# Nanobody variants against a Bacillota UPF0223 protein

An asparagine sits at the heart of this site, reaching out from a helix to hydrogen bond with the backbone of the nanobody's CDR1 and CDR3 loops. It belongs to the target, the UPF0223 protein GCM10011409_45790 from Bacillota.

Target sequence: MNYHYPIDETWSKEEIVDVVNFFTMIERAYEKNAKSNDIMLAYKRFKQIVPSKSEEKKLFSDFEKASGYSSYHVVKQAKENDRLIRMKKSSS

Starting nanobody (VHH): EVQLVESGGGLVQPGRSLTLSCAASGFTVSDYMNGWYRQAPGKQRELVAAIANGVTYYADSVKGRFTISRDNAKNSIYLQMNSLRPEDTALYYCAASPYVNAEGYWGQGTQVTVSS

Computed backbone of the complex, before any changes:
Amino acid sequence: MNYHYPIDETWSKEEIVDVVNFFTMIERAYEKNAKSNDIMLAYKRFKQIVPSKSEEKKLFSDFEKASGYSSYHVVKQAKENDRLIRMKKSSS
Amino acid sequence: EVQLVESGGGLVQPGRSLTLSCAASGFTVSDYMNGWYRQAPGKQRELVAAIANGVTYYADSVKGRFTISRDNAKNSIYLQMNSLRPEDTALYYCAASPYVNAEGYWGQGTQVTVSS
Repeated sequence: MNYHYPIDETWSKEEIVDVVNFFTMIERAYEKNAKSNDIMLAYKRFKQIVPSKSEEKKLFSDFEKASGYSSYHVVKQAKENDRLIRMKKSSS
Repeated sequence: EVQLVESGGGLVQPGRSLTLSCAASGFTVSDYMNGWYRQAPGKQRELVAAIANGVTYYADSVKGRFTISRDNAKNSIYLQMNSLRPEDTALYYCAASPYVNAEGYWGQGTQVTVSS
């Protein structure tokens, strides 16, 4: 799928790559599967870049509008320490 | 059984080119941020180039000379190094990880030496 990842141009290029990879793992959790540990590591880095809860919510909302994927639900599932996260497609 | 294996290093003269290859087994490289790093003796490891889903990064010291690429069909990552300089001499590592310098899959490294 082709859609725009939410990027803040004030981030360094390394931070941009790290945030893009976080959203790629969200995408993969819906399209294939992703290891919960990988998601949690990427989320930890995302929170270092985006410590504000309000900015996090905005970015998650922007990505969900673009992709249809909920970053919130993927991170929630990964926190439950499942080994492999596979989100259900398009239910409701 | 998970591993990354670098190849393509060697001794080359300044101004020449090398292509580093990194073949992955046991996981899919496109599921991660992929990066090439280098470490010269007595220096800290530095990120040289990274790629995540079409977004690329290059260190200023290599911009315009190095190109990272990924072949998903071969599950491999490449670093094209052009116009090599003595200061590019280092042990080059490839990695697949959730973010820059994160724990993840790391290769053993391949030596690149640029000398007359």

Numbering runs sequentially along each chain and follows no antibody scheme. The asparagine is target N21. Binder CDR2 lies to one side of it, against target Y5, K13, E14 and V20, while CDR1 reaches target R28 and D38, and CDR3 meets target D18, L41 and R45.

All structures and outcomes here come from computer prediction, and none has been measured in an assay. Each step alters the template, meaning the best design so far.

## Step 1: Y99E

Binder Y99, in CDR3, rests against target D18, L41 and R45. The Y99E change is predicted to hurt binding badly, and the template stays.

The variant has no reliable placement, so its contacts cannot be read. Glutamate could in principle pair with target R45, but it probably loses more by giving up the ring and bringing negative charge near target D18.

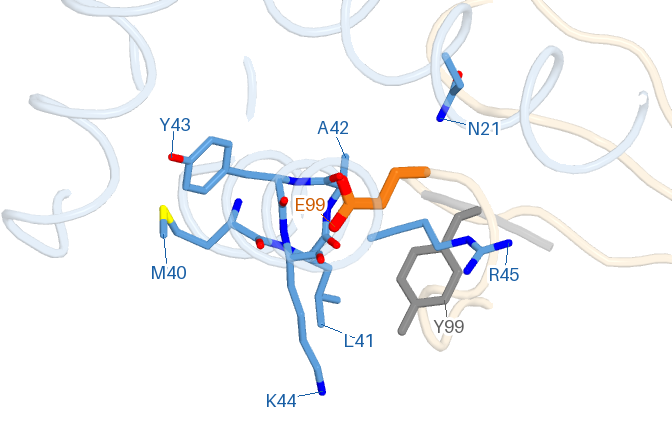
Y99E laid onto the earlier design's pose, with the old side chain in gray, the new one in orange, and target residues including L41 and R45 in blue. Here and below, any dashes link polar atoms that lie close in one sampled model; the text follows the consensus of the predictions, so the two can differ.

## Step 2: M33L

In CDR1, binder M33 touches target V17 and N21, and its backbone hydrogen bonds to the latter. The M33L variant is expected to show stronger binding than the template, and replaces it.

Leucine keeps those contacts. Elsewhere, binder A52 meets target V20 and binder P98 leaves target A42. A shorter, less flexible hydrophobic side chain may fill the same space at a lower cost in mobility.

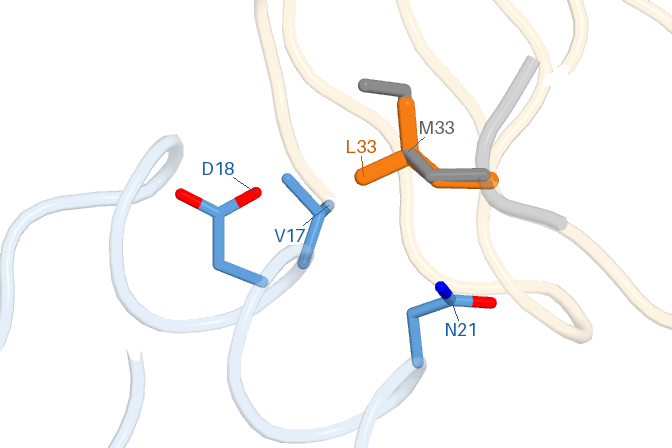
M33L beside target V17, D18 and N21.

## Step 3: T56D and V100F

Binder T56, in CDR2, has no consistent target contact. Binder V100, in CDR3, lies against target E14 and D18, with a backbone hydrogen bond to D18. The modelled complex bearing T56D and V100F is likely far looser than with the template, so neither change is kept.

No dependable binding mode emerges. The phenyl ring may be too bulky or the added charge unfavorable, and this step cannot separate the two.

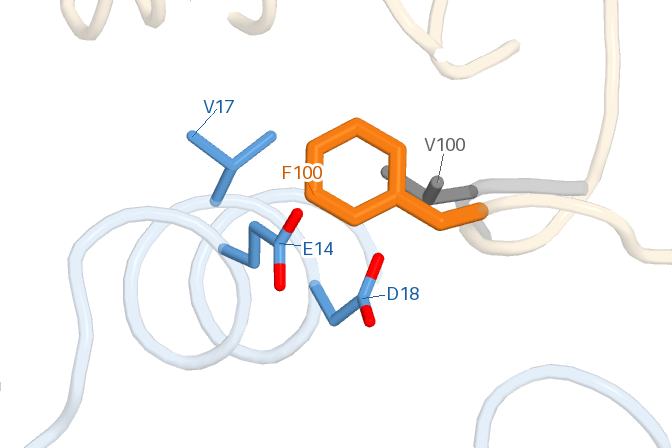
V100F beside target E14, V17 and D18.

## Step 4: V100I

Binder V100, still against target E14 and D18, now becomes isoleucine. The predicted direction for binding is upward, and V100I enters the template.

I100 keeps both neighbors and the backbone hydrogen bond to target D18, while binder A52 loses its touch on target V20. No new partner explains the gain. Isoleucine may simply fit more snugly while preserving valine's beta branching.

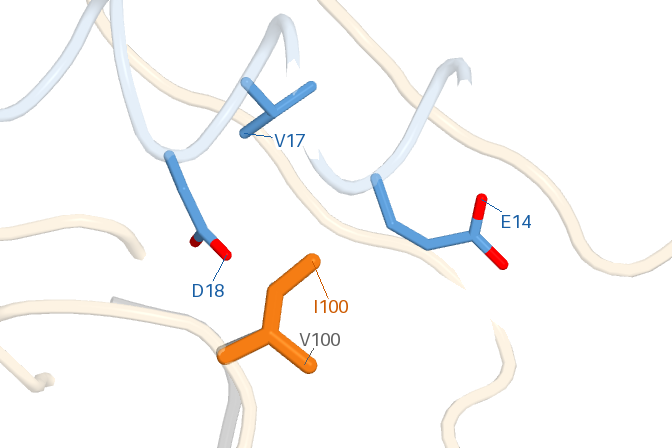
V100I with target E14, V17 and D18.

## Step 5: A52H

Binder A52, in CDR2, sits against target N21. On this prediction, A52H would make binding much weaker, so alanine stays.

The nanobody no longer settles into a trustworthy position. A plausible reading is that the large, polar imidazole ring finds no room so close to the target helix.

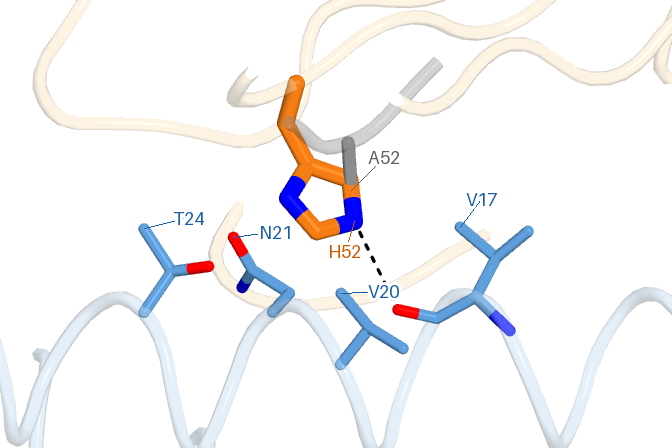
A52H among target V17, V20, N21 and T24.

## Step 6: Y99D

Aspartate replaces binder Y99, whose side chain spans target D18, L41 and R45. For mutant Y99D, computed binding is greatly diminished, and the template is unchanged.

The complex is too uncertain to interpret in detail. Aspartate offers little surface for target L41, and repulsion from target D18 may add to the loss.

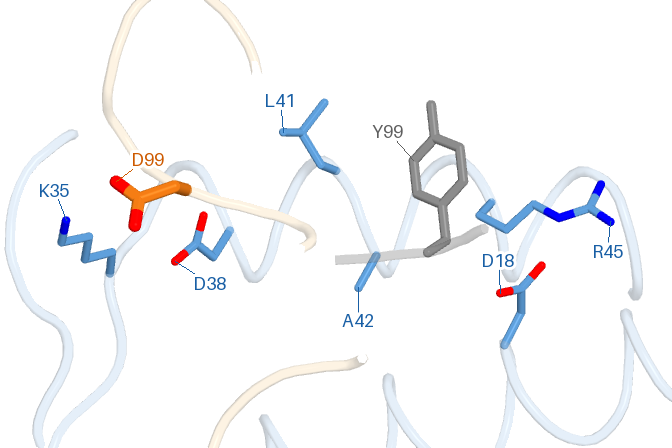
Y99D laid onto the earlier design's pose, near target D18, D38, L41 and R45.

## Step 7: Y99E

Glutamate is tried again, now on the template carrying L33 and I100, where binder Y99 still meets target D18, L41 and R45. The change is predicted to hurt binding severely and is dropped.

As in step 1, no credible placement results. The gains at binder positions 33 and 100 apparently cannot offset an acid here.

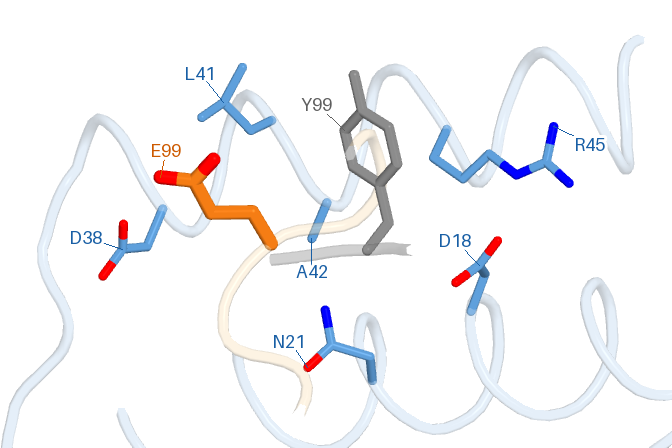
Y99E with target D18, N21, L41 and R45.

## Step 8: Y99R

Arginine takes the place of binder Y99 between target D18, L41 and R45. The Y99R variant is expected to show weaker binding than the template, so tyrosine remains.

R99 touches only target R45, a like charge, and forms no salt bridge with target D18. Binder A52, V55 and Y57 all pick up target V17, suggesting a shift in the pose. The loss is milder than with the acids, but reversing the charge does not seem to replace the ring's packing.

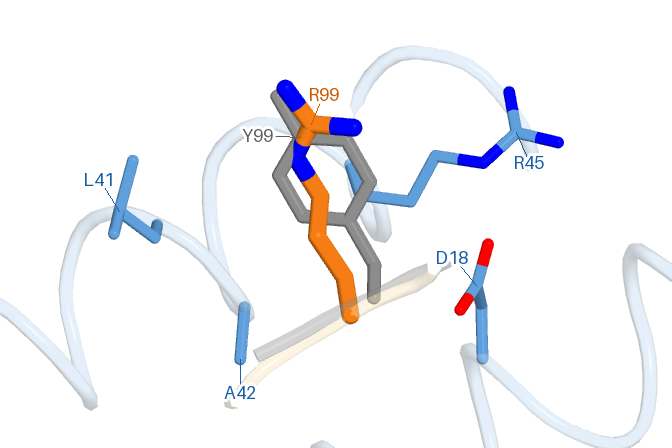
Y99R near target D18, L41, A42 and R45.

## Step 9: Y32E

Binder Y32, in CDR1, lies against target M25 and D38 and hydrogen bonds to D38. The modelled complex bearing Y32E is likely much looser, and the template holds.

The variant cannot be placed with confidence. Glutamate presumably covers target M25 poorly, and it puts a repelling charge where target D38 had a hydrogen bond donor.

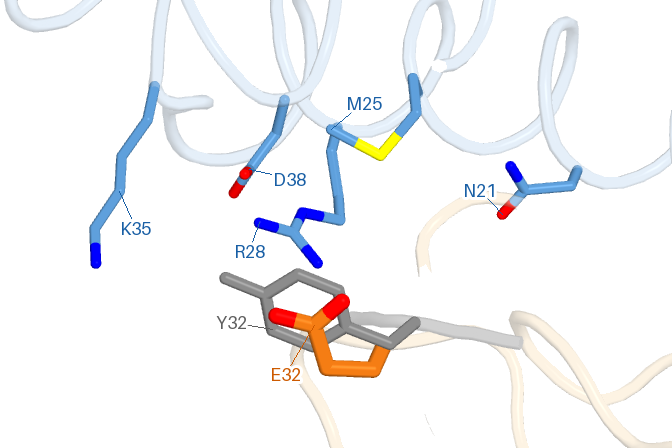
Y32E near target M25, R28, K35 and D38.

## Step 10: P98V and I100F

In CDR3, binder P98 contacts target M25, L41 and A42, and its backbone hydrogen bonds to target N21. Binder I100 meets target E14 and D18. With P98V and I100F together, predicted binding moves sharply downward, and both are discarded.

The new residues keep the old contacts, and V98 adds target D38. The losses lie elsewhere: binder L33 gives up its backbone hydrogen bond to target N21, binder A52 leaves that asparagine, and binder N53 stops packing against target Y5. A reshaped CDR3 may lever the other loops away. F100 also appears in step 3, but neither step isolates it.

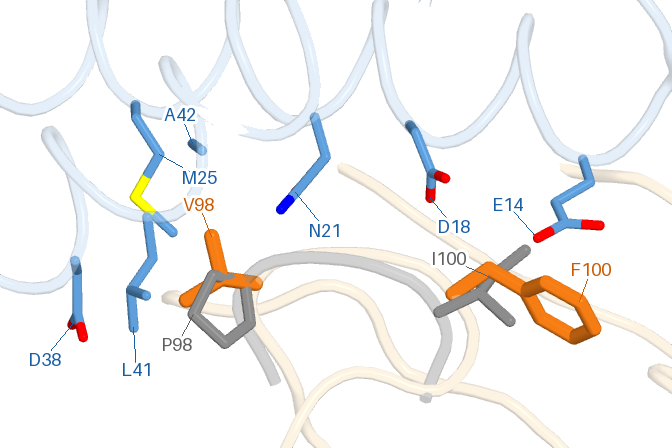
P98V and I100F with target E14, D18, N21, M25, D38 and L41.

## Step 11: Y99L

Leucine replaces binder Y99 at its contact with target D18, L41 and R45. On this prediction, Y99L would make binding far weaker, and it is not carried forward.

L99 retains target L41 and R45 but misses target D18, and binder Y32 loses its packing against target D38. Hydrophobic character alone seems insufficient, so tyrosine's particular shape or its hydroxyl may matter.

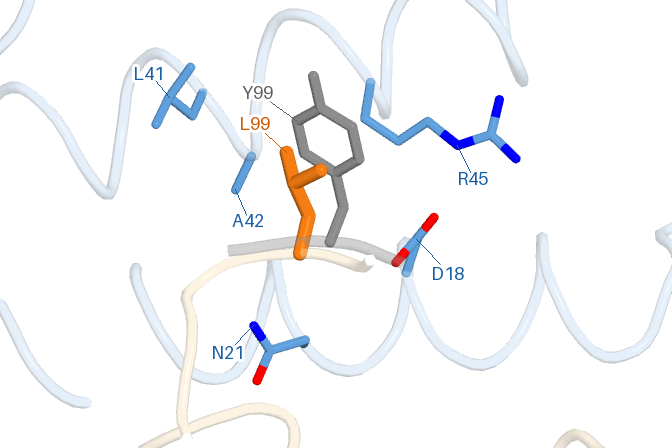
Y99L beside target D18, L41 and R45.

## Step 12: L33W

Binder L33 nestles against target V17 and N21, with its backbone hydrogen bonded to N21. For mutant L33W, computed binding is heavily diminished, so leucine stays.

No convincing complex forms. Methionine and leucine both fit here, which suggests that the broad, rigid indole is too large to let the backbone approach target N21.

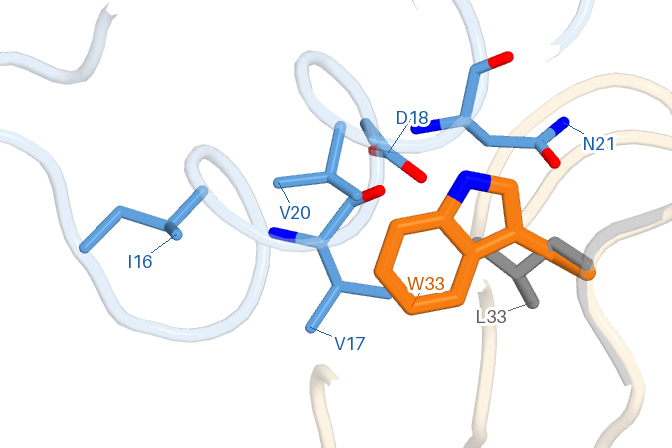
L33W laid onto the earlier design's pose, near target V17, D18, V20 and N21.

## Step 13: Y57F

Binder Y57, in CDR2, leans on target K13 and E14 and hydrogen bonds to E14. The Y57F change is predicted to be about neutral for binding, and the template keeps tyrosine.

F57 touches the same residues without the hydrogen bond. That bond apparently contributes little, perhaps because water serves the glutamate equally well.

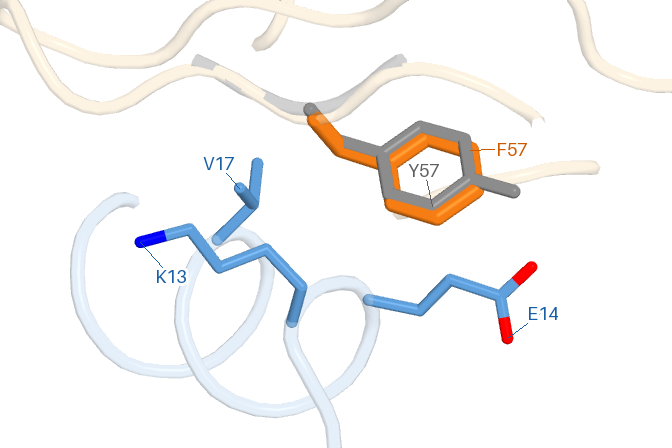
Y57F beside target K13, E14 and V17.

## Step 14: V55M

Binder V55, also in CDR2, makes a hydrophobic contact with target V20. The V55M variant is expected to bind more weakly than the template and is set aside.

M55 keeps target V20 and extends to target I7, while binder I100 gains target V17. These added contacts do not explain the decline, though ordering a long, flexible side chain may carry a cost.

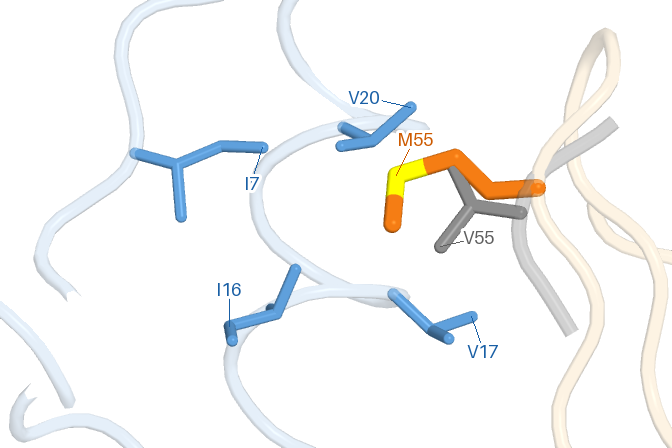
V55M among target I7, I16, V17 and V20.

## Step 15: Y57A and S97T

Binder Y57 contacts target K13 and E14, hydrogen bonding to E14, while binder S97 in CDR3 only grazes target N21. The modelled complex bearing Y57A and S97T is likely tighter, and both changes join the template.

A57 still touches target K13 and E14, without the hydrogen bond, and T97 remains at the fringe of target N21. Contacts appear between binder L47 and target E14, binder V55 and target V17, and binder P98 and target D38. Removing the ring may let the nanobody settle closer, or threonine may steady CDR3, but neither change can be credited alone.

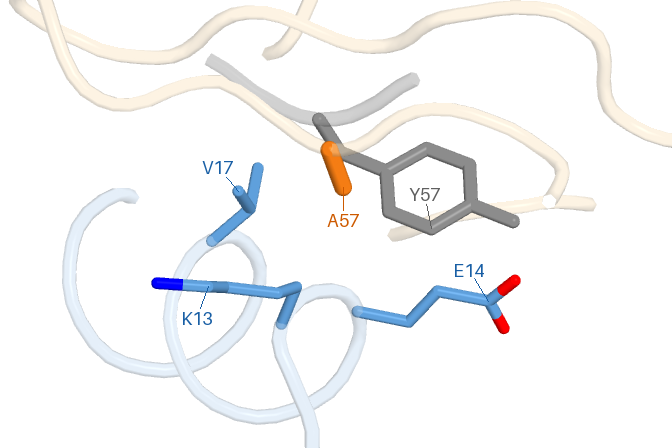
Y57A with target K13, E14 and V17.

## Step 16: T97S and Y99G

Binder T97, which just brushes target N21, reverts to serine, and binder Y99 loses the side chain that meets target D18, L41 and R45. The predicted direction for binding is downward, so the template keeps T97 and Y99.

S97 stays marginal, and G99 makes only faint contact with target D18 and N21. Lost tyrosine packing is the likely cause, although the paired change leaves that unproven. The contacts do not explain why this loss is milder than with Y99L, which was tried on an earlier template.

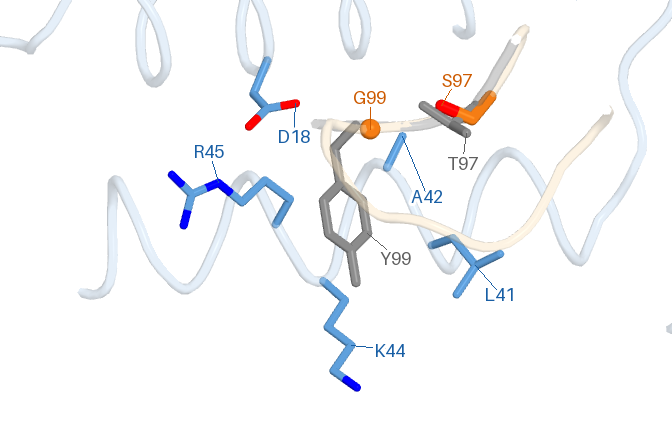
Y99G and T97S with target D18, L41, K44 and R45.

## Step 17: A52V

Valine replaces binder A52, whose contact is with target N21. On this prediction, A52V would make binding essentially no different, and alanine is retained.

V52 reaches target V17 and V20 as well as N21, and binder N53 gains target T24. In exchange, binder L33 leaves target D18, binder V55 leaves target V17, and binder A57 leaves target E14. The position seems to accept modest growth, with gains and losses roughly cancelling.

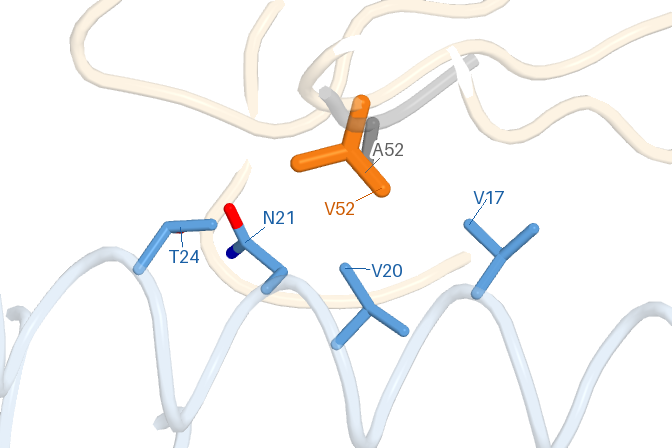
A52V among target V17, V20, N21 and T24.

## Step 18: Y99W

Tryptophan replaces binder Y99 against target D18, L41 and R45. For mutant Y99W, computed binding is greatly diminished, and the template stands.

W99 keeps the same partners, but binder P98 loses target D38 and A42, and binder V55 loses target V17. The larger ring may hold its own contacts by displacing other parts of the interface.

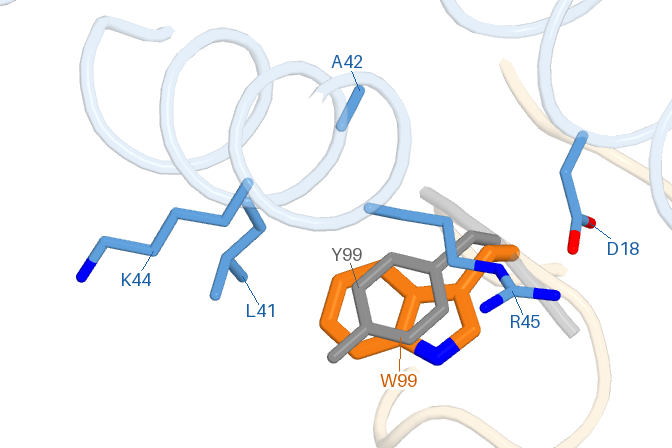
Y99W beside target D18, L41, A42 and R45.

## The best design

The best design overall carries M33L, Y57A, S97T and V100I. It is predicted to bind far better than the starting nanobody, and its interface is modelled with confidence.

Final sequence: EVQLVESGGGLVQPGRSLTLSCAASGFTVSDYLNGWYRQAPGKQRELVAAIANGVTAYADSVKGRFTISRDNAKNSIYLQMNSLRPEDTALYYCAATPYINAEGYWGQGTQVTVSS

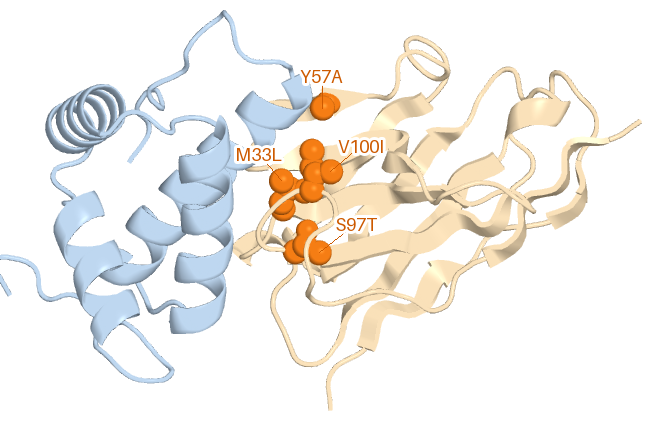
The whole final complex, with the target in pale blue, the binder in pale orange, and the side chains that differ from the start as orange spheres.

## What this target wants from a binder

The predictions favor a binder whose loops lie close enough for backbone hydrogen bonds, from binder positions 33 and 98 to target N21 and from position 100 to target D18. Medium aliphatic side chains suit this fit, with leucine preferred over methionine at 33 and isoleucine over valine at 100.

They also favor tyrosine at binder position 99, spanning target D18, L41 and R45. Every variant that replaces it fares worse, whether the substitute is charged, aliphatic, tiny or a larger aromatic. At binder position 32, tyrosine suits target M25 and D38 far better than glutamate does. The polar links from binder D31 to target R28, binder N53 to target Y5 and binder Y105 to target K35 are present in both the starting and final models, but their importance is untested.

In CDR2, compact side chains do well: alanine or valine at 52, and valine rather than methionine at 55. Binder position 57 does not need its hydroxyl, and alanine there is favored in combination with threonine at 97.

The predictions argue against acids at binder positions 32 and 99, which face target aspartates, and against tryptophan at 33 or 99 and histidine at 52. Phenylalanine at 100 is suspect, though it is only seen alongside other changes. Across this site, added bulk seems useful only when it leaves the close fit around target D18 and N21 intact.